TsaE is a bacterial protein that helps make the tRNA modification threonylcarbamoyladenosine, and the version targeted here came from Bacteroidota. Its binding site combined a helical surface with neighbouring loops and strands, and the binder was a nanobody. Every structure and binding outcome described here was computed, and none was measured.

Target sequence: MKHQWLAEKVDDLDAIAATIVQSFPSLRLFTLEGDLGSGKTSLVKAMGKVLGVDEIISSPSFAILQEYGDPVRIYHFDLYRLERSEELLEIGFEDYLYSPCYVFIEWPSIAEKWLKEHPLGKIDIEIMENNDRLVNLVI

Starting nanobody: EVQLVESGGGLVQAGGSLRLSCAASGSIGRIIAMGWYRQAPGKQRVVVASITSKGDAFYSNSVKGRFTISRDNAKNTVYLQMNSLKPEDTAVYYCWLLNVYLEQYWGQGTQVTVSS

Predicted structure:
Amino acid sequence: MKHQWLAEKVDDLDAIAATIVQSFPSLRLFTLEGDLGSGKTSLVKAMGKVLGVDEIISSPSFAILQEYGDPVRIYHFDLYRLERSEELLEIGFEDYLYSPCYVFIEWPSIAEKWLKEHPLGKIDIEIMENNDRLVNLVI
Amino acid sequence: EVQLVESGGGLVQAGGSLRLSCAASGSIGRIIAMGWYRQAPGKQRVVVASITSKGDAFYSNSVKGRFTISRDNAKNTVYLQMNSLKPEDTAVYYCWLLNVYLEQYWGQGTQVTVSS
């Protein structure tokens, strides 16, 4: 099933994030795709706002995992630097997929075998010609 | 034990108004959000509106401009003011609560019926 939303400005992502959380309350695992600057981190920020996260949410440039919330509510993975799926075992990656927390995964291909055993939302953010963002969710 | 108790439903003519309330009690933990879902006969349950503990409100497109959600944090109570009601608003309305541990709680539902 595919869902689409148009964001004309960054603040529109707040409503989109709220819609995702509230319309799909059992869906907590997401992959994030889109070009650099497309709004992936901005969407995670919007999710944090909906989930009452007080911390500043930023790109996980040098870390494989960023955690947000006290108690933790968001795990944000960037798997770009990982070369082998065995490295995911070393960090206990699968345990995060069974947590009640929201999990967002950038560069998810190396994790595919774990992800397909769980309900998964595939998010893609496209940059439109007029600089709007089209947020796609495939469940 | 957590309990969500809805009130304020009923029968109203099209164009009328109703105000729903939902009070949360028990070992809730810190609340992140409360809101309202509805389920029409033969349909799936869908979101109507929600509000965070910080006061940010979110609405489905079908109710924007007609419904207003608000909350009283001291009473752990959420309200839904429903104006300009239409027959398609007829549904069971369920209170929803999300705490900081991402645990969800649901009320038993209150019937809203909008007649022509």

Numbering is sequential along each chain, with no antibody scheme applied, and all substitutions were in the nanobody. At the start, framework residues Tyr37 and Val47 and CDR2 residue Ser50 gathered around target Gln22. Also in CDR2, Phe58 lay against the target's helices, and Lys54 formed a salt bridge with target Asp54. CDR1 placed Ile32 on target Leu51, while CDR3 reached target Pro25, Arg28, Pro71 and their neighbours.

The first mutant carried p.Leu98Gly in CDR3, and its predicted affinity decreased sharply. Leu98 had only grazed target Arg28 and Leu51, yet with glycine there the nanobody could not be placed reliably on the target. Glycine has no side chain and loosens the backbone, so the leucine may have helped to hold the loop in shape.

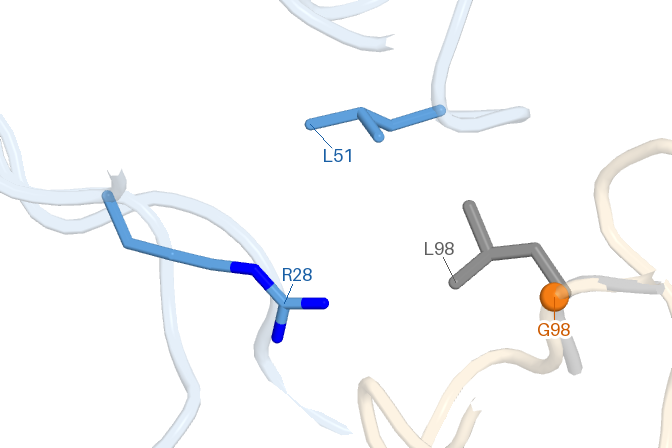
The p.Leu98Gly substitution is laid onto the earlier pose beside target Arg28 and Leu51, with the old residue gray, the new one orange and the target's residues blue. Dashes in these pictures mark polar contacts in a single prediction; the text goes by what most predictions agree on, which may be fewer bonds.

Combining p.Ser50Gln, p.Asp56Trp and p.Val100Leu sent computed binding far down. Ser50 had hydrogen-bonded to target Gln22, Asp56 had brushed target Lys49, and Val100 had rested on target Pro71. Each replacement was larger, which suggested crowding, but no dependable complex emerged and no single substitution could be blamed.

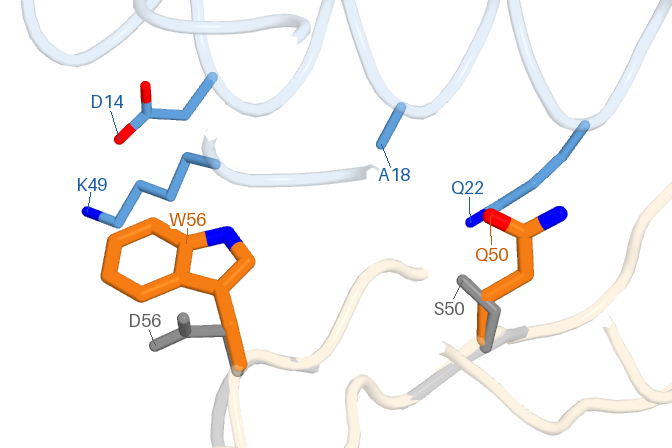
Overlaid on the earlier pose, p.Asp56Trp and p.Ser50Gln appear with target Asp14, Ala18, Gln22 and Lys49.

With p.Leu102Gly in CDR3, predicted affinity decreased greatly. The leucine had nestled among target Arg28, Arg73, Cys101 and Tyr102, while its backbone hydrogen-bonded to that same Arg28. The mutant's position on the target was uncertain. Glycine could in principle keep a backbone bond, so lost nonpolar packing or added flexibility was the likelier cause.

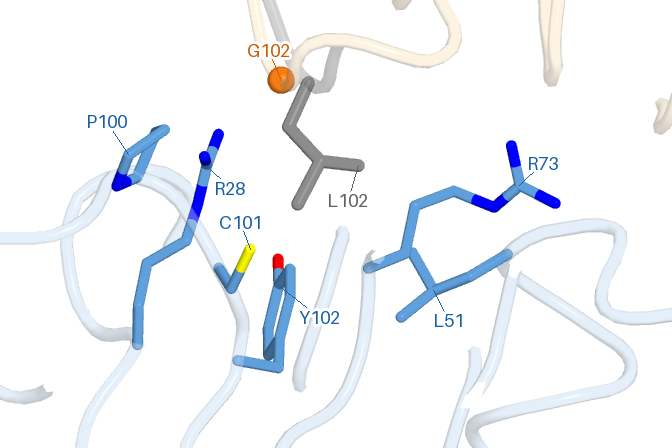
Target Arg28, Leu51, Arg73, Pro100, Cys101 and Tyr102 surround p.Leu102Gly, shown on the earlier pose.

The next mutant joined p.Gly29Ser, p.Lys54Arg and p.Gln104Asn, and computed binding went up. In CDR2, Arg54 kept the salt bridge to target Asp54, and also lay against target Gly52 and hydrogen-bonded to the backbone of target Val53. Position 29 in CDR1 made no lasting contact before or after. In CDR3, the shorter Asn104 gave up a hydrogen bond to the backbone of target Pro25 and only skimmed that residue and target Arg28. Elsewhere, nanobody Trp96 came to rest on target Gln22. Arginine's broad guanidinium group offered a plausible explanation, although its effect was not isolated. All three substitutions were carried forward as the working design.

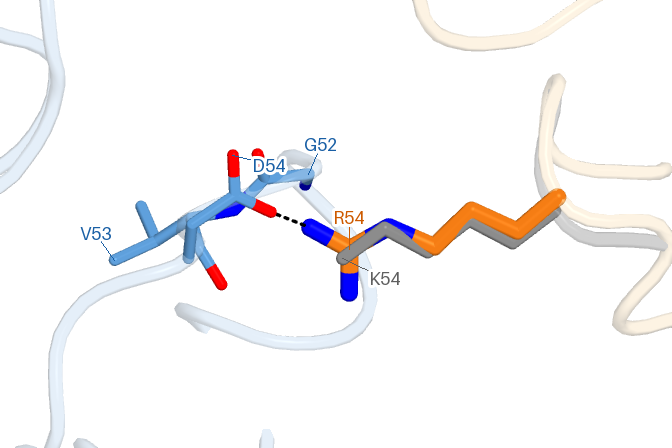
The p.Lys54Arg substitution is shown with target Gly52, Val53 and Asp54.

When p.Ser50Phe, p.Thr52Ile and p.Phe58Tyr were added to CDR2, predicted affinity decreased steeply. Ser50 had bonded to target Gln22, Thr52 had lightly met target Lys49 and Val50, and Phe58 had covered target Asp14, Ala15 and Ala18. The new contacts could not be established. A bulky ring unable to make serine's hydrogen bond may have fitted poorly at position 50, though either other change could have contributed.

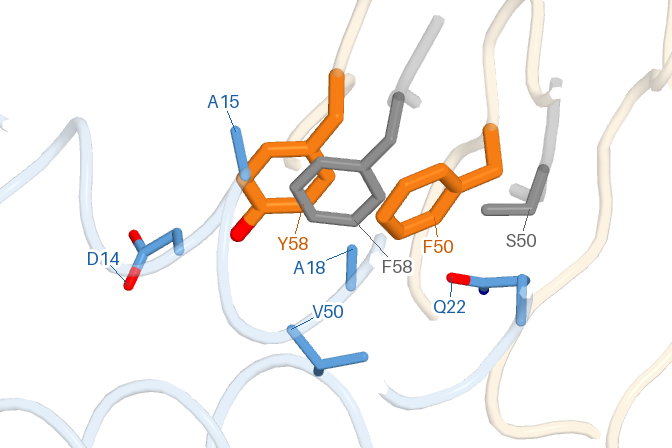
Both p.Phe58Tyr and p.Ser50Phe are drawn with target Asp14, Ala15, Ala18, Gln22 and Val50.

A mutant bearing p.Ser50Asn, p.Leu98Met and p.Tyr101Phe showed a large decrease in predicted affinity. It altered the serine bonded to target Gln22, the leucine near target Val21, Arg28 and Leu51, and the ring on target Pro71, and it yielded no trustworthy arrangement. Every replacement of Ser50 was larger and accompanied a loss, consistent with a tight space, but none was tested alone.

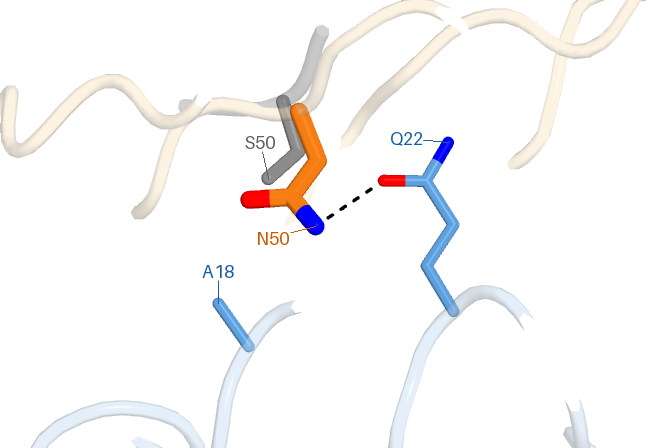
The p.Ser50Asn substitution is seen beside target Ala18 and Gln22.

The single CDR2 substitution p.Ala57Thr brought computed binding down a long way. Neither alanine nor threonine engaged the target steadily, but nearby nanobody Arg54 lost its hydrogen bond to the backbone of target Val53. The branched threonine may have shifted the loop, although the contacts hardly explained so large an effect.

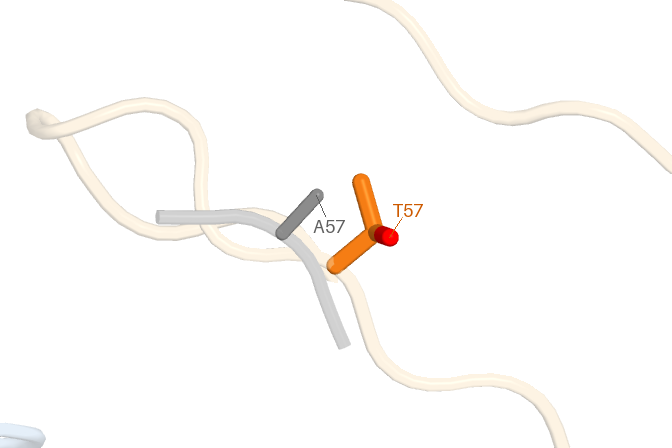
The p.Ala57Thr substitution is shown with no target residue close enough to draw.

After p.Tyr101Ile in CDR3, predicted affinity decreased markedly. Tyr101 had lain against target Pro71, whereas the isoleucine mutant found no well-defined placement. Aromatic faces pair well with proline rings, and a branched aliphatic side chain was probably a poor stand-in.

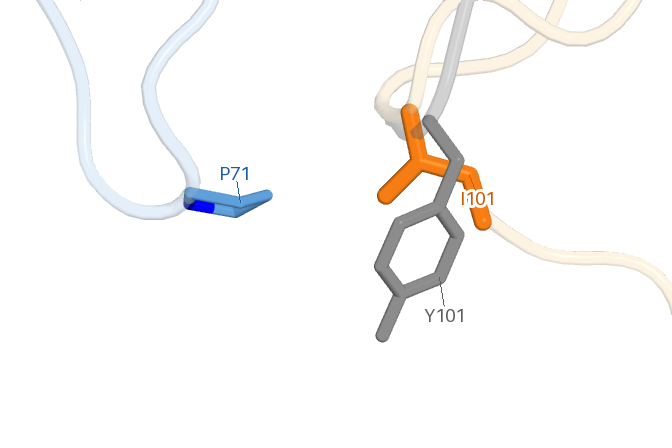
Target Pro71 is drawn next to p.Tyr101Ile.

For p.Asp56Ser in CDR2, computed binding went down sharply. Asp56 had made only glancing contact with target Lys49, yet the mutant's binding geometry was unresolved. That contact alone did not explain the loss. The carboxylate may have supplied longer-range attraction to the lysine or stabilized its own loop.

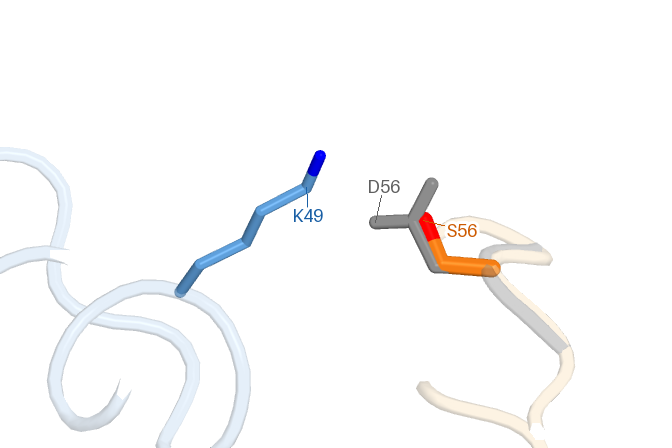
The p.Asp56Ser substitution is superimposed on the earlier pose near target Lys49.

Together, p.Arg54Asn, p.Asp56Tyr and p.Tyr101Arg greatly decreased predicted affinity. They removed the positive charge paired with target Asp54, the negative charge near target Lys49 and the aromatic ring on target Pro71. Any of these might have mattered, and no reliable model of the new interface was obtained.

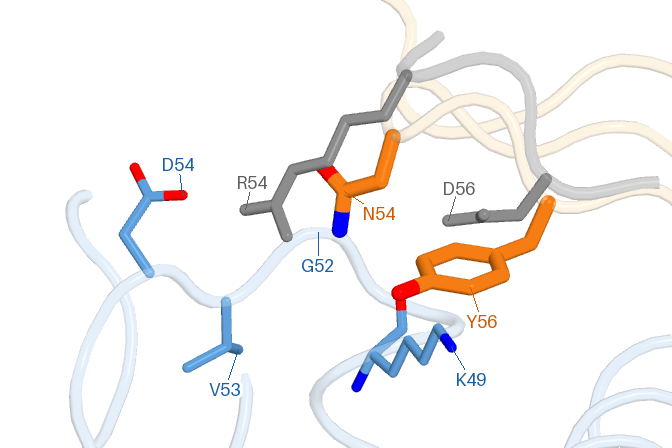
Set on the earlier pose, p.Arg54Asn and p.Asp56Tyr appear with target Lys49, Gly52, Val53 and Asp54.

With p.Asp56Met, p.Val100Leu and p.Asn104Leu, computed binding went far down. Nonpolar side chains replaced the aspartate near target Lys49 and the asparagine near target Pro25 and Arg28, while the residue on target Pro71 grew. The complex became uncertain. Loss of Asp56 was a reasonable suspect, given the serine mutant, but the effects could not be separated.

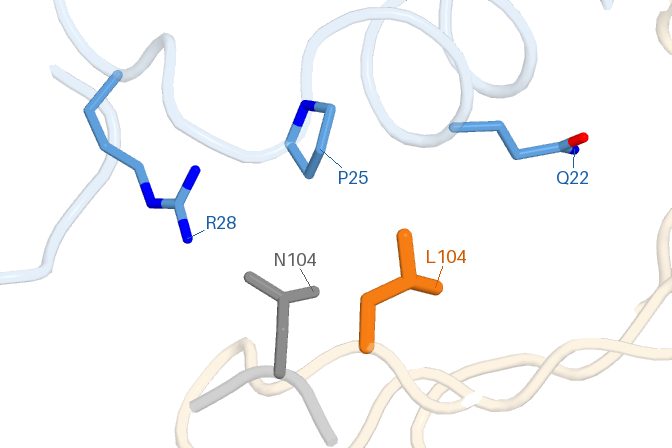
The p.Asn104Leu substitution is displayed with target Gln22, Pro25 and Arg28.

Another mutant combined p.Arg30Glu, p.Trp96Phe and p.Leu98Phe, and predicted affinity decreased heavily. Arg30 in CDR1 had hydrogen-bonded to the backbone of target Asp70 while lying near the like charge of target Arg73. Glutamate might have relieved that repulsion, but no convincing complex was found. Shrinking the ring on target Gln22 or enlarging the residue near target Leu51 could have outweighed any benefit.

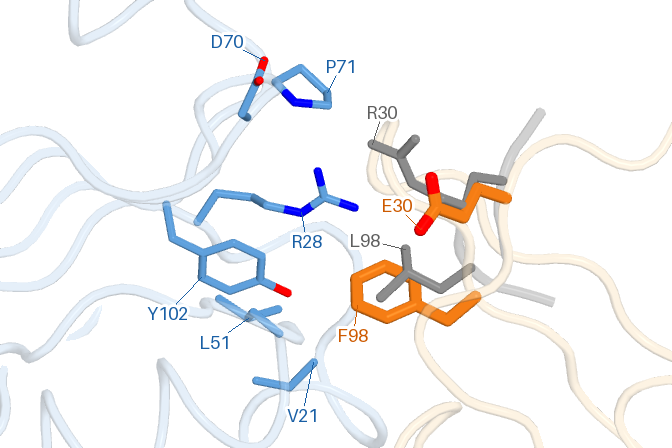
Target Val21, Arg28, Leu51, Asp70, Pro71 and Tyr102 accompany p.Leu98Phe and p.Arg30Glu.

Introducing p.Arg30Tyr, p.Ile32Leu and p.Arg54His drove computed binding steeply down. The original side chains had engaged the backbone of target Asp70, target Leu51 and the target's Gly52 to Asp54 stretch, respectively. Their replacements could not be located with confidence. Histidine, shorter and mostly neutral, probably maintained the salt bridge poorly, though its share of the loss was unknown.

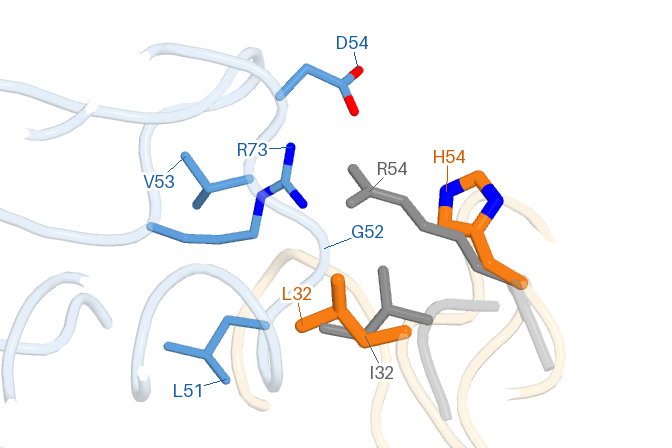
The earlier pose carries p.Ile32Leu and p.Arg54His beside target Leu51, Gly52, Val53, Asp54 and Arg73.

The single CDR1 substitution p.Ala33Leu greatly increased predicted affinity. Alanine had made no persistent contact, whereas leucine reached target Val50. The backbones of framework Trp36 and Ala49 also gained hydrogen bonds to target Gln22, while nanobody Arg30 and Arg54 lost theirs to the backbones of target Asp70 and Val53, respectively. The longer nonpolar side chain apparently filled a gap and seated the nanobody better against the helices. It was kept in the working design.

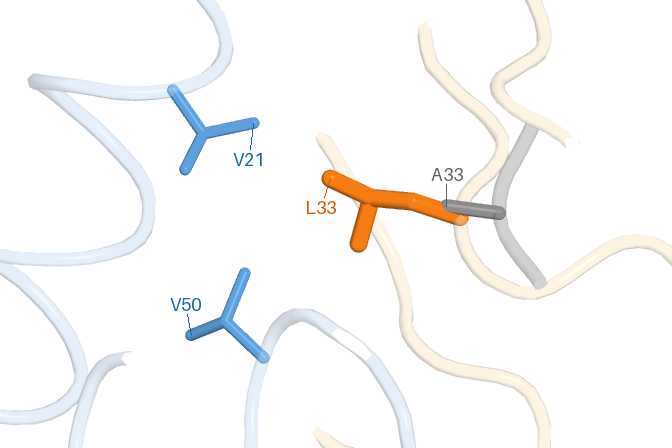
The p.Ala33Leu substitution is shown with target Val21 and Val50.

On that background, p.Asn104Tyr in CDR3 decreased predicted affinity. Where asparagine had merely skirted target Pro25 and Arg28, tyrosine leaned on the proline and hydrogen-bonded to the backbone of target Val21. Nanobody Arg30 regained its bond to target Asp70, and nanobody Asp56 settled against target Lys49. These gains did not explain the decrease, and showed that added contacts need not improve a prediction.

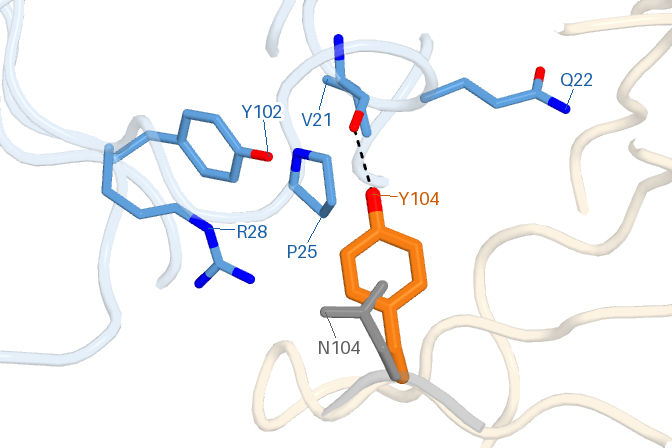
Target Val21, Gln22, Pro25, Arg28 and Tyr102 are drawn around p.Asn104Tyr.

With p.Arg30Lys in CDR1, computed binding was essentially unchanged. Arginine had sat near target Arg73, and lysine made no steady contact. Since the working design already lacked the bond to target Asp70, there was probably little to lose. Arg30 was retained.

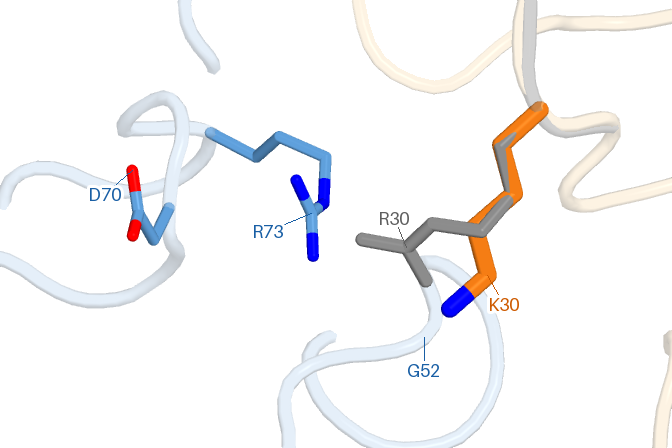
The p.Arg30Lys substitution appears with target Gly52, Asp70 and Arg73.

The best design overall carried p.Gly29Ser, p.Ala33Leu, p.Lys54Arg and p.Gln104Asn. Its predicted affinity was far above that of the starting nanobody, and its interface was modelled with confidence.

Final nanobody: EVQLVESGGGLVQAGGSLRLSCAASGSISRIILMGWYRQAPGKQRVVVASITSRGDAFYSNSVKGRFTISRDNAKNTVYLQMNSLKPEDTAVYYCWLLNVYLENYWGQGTQVTVSS

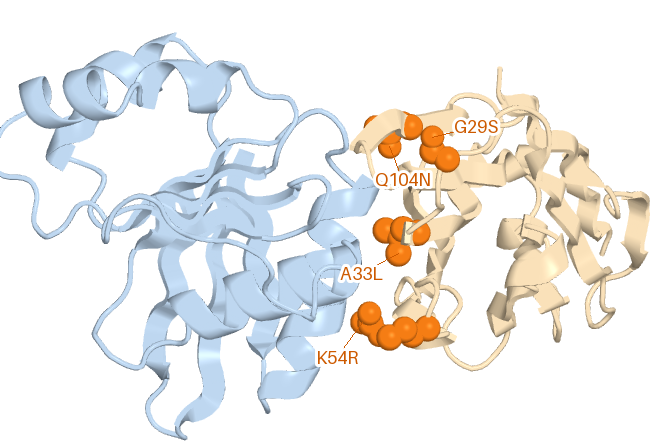
The whole final complex shows the target in pale blue and the nanobody in pale orange, with side chains that differ from the start as orange spheres.

The predictions favored a binder that enclosed target Gln22, using a small polar Ser50, the side chains of Tyr37, Val47 and Trp96, and backbone hydrogen bonds from Trp36 and Ala49. Around this centre they favored nonpolar contacts: Leu33 on target Val50, the clearest single gain, along with Ile32 on target Leu51, Phe58 on target Ala15 and Ala18, and Trp106 on target Pro25. CDR3 fared best with Val100 and an aromatic Tyr101 against target Pro71, and with leucines at positions 98 and 102. In CDR2, the preferred design kept Asp56 and had arginine at position 54, although that arginine finally bonded to the backbone of target Lys49 instead of pairing with target Asp54. Nanobody position 30 accepted either arginine or lysine. The predictions disfavored glycine at nanobody positions 98 and 102, isoleucine at 101, serine at 56, threonine at 57, tyrosine at 104 and, less certainly, anything larger than serine at 50. Even residues that scarcely met the target were often costly to change.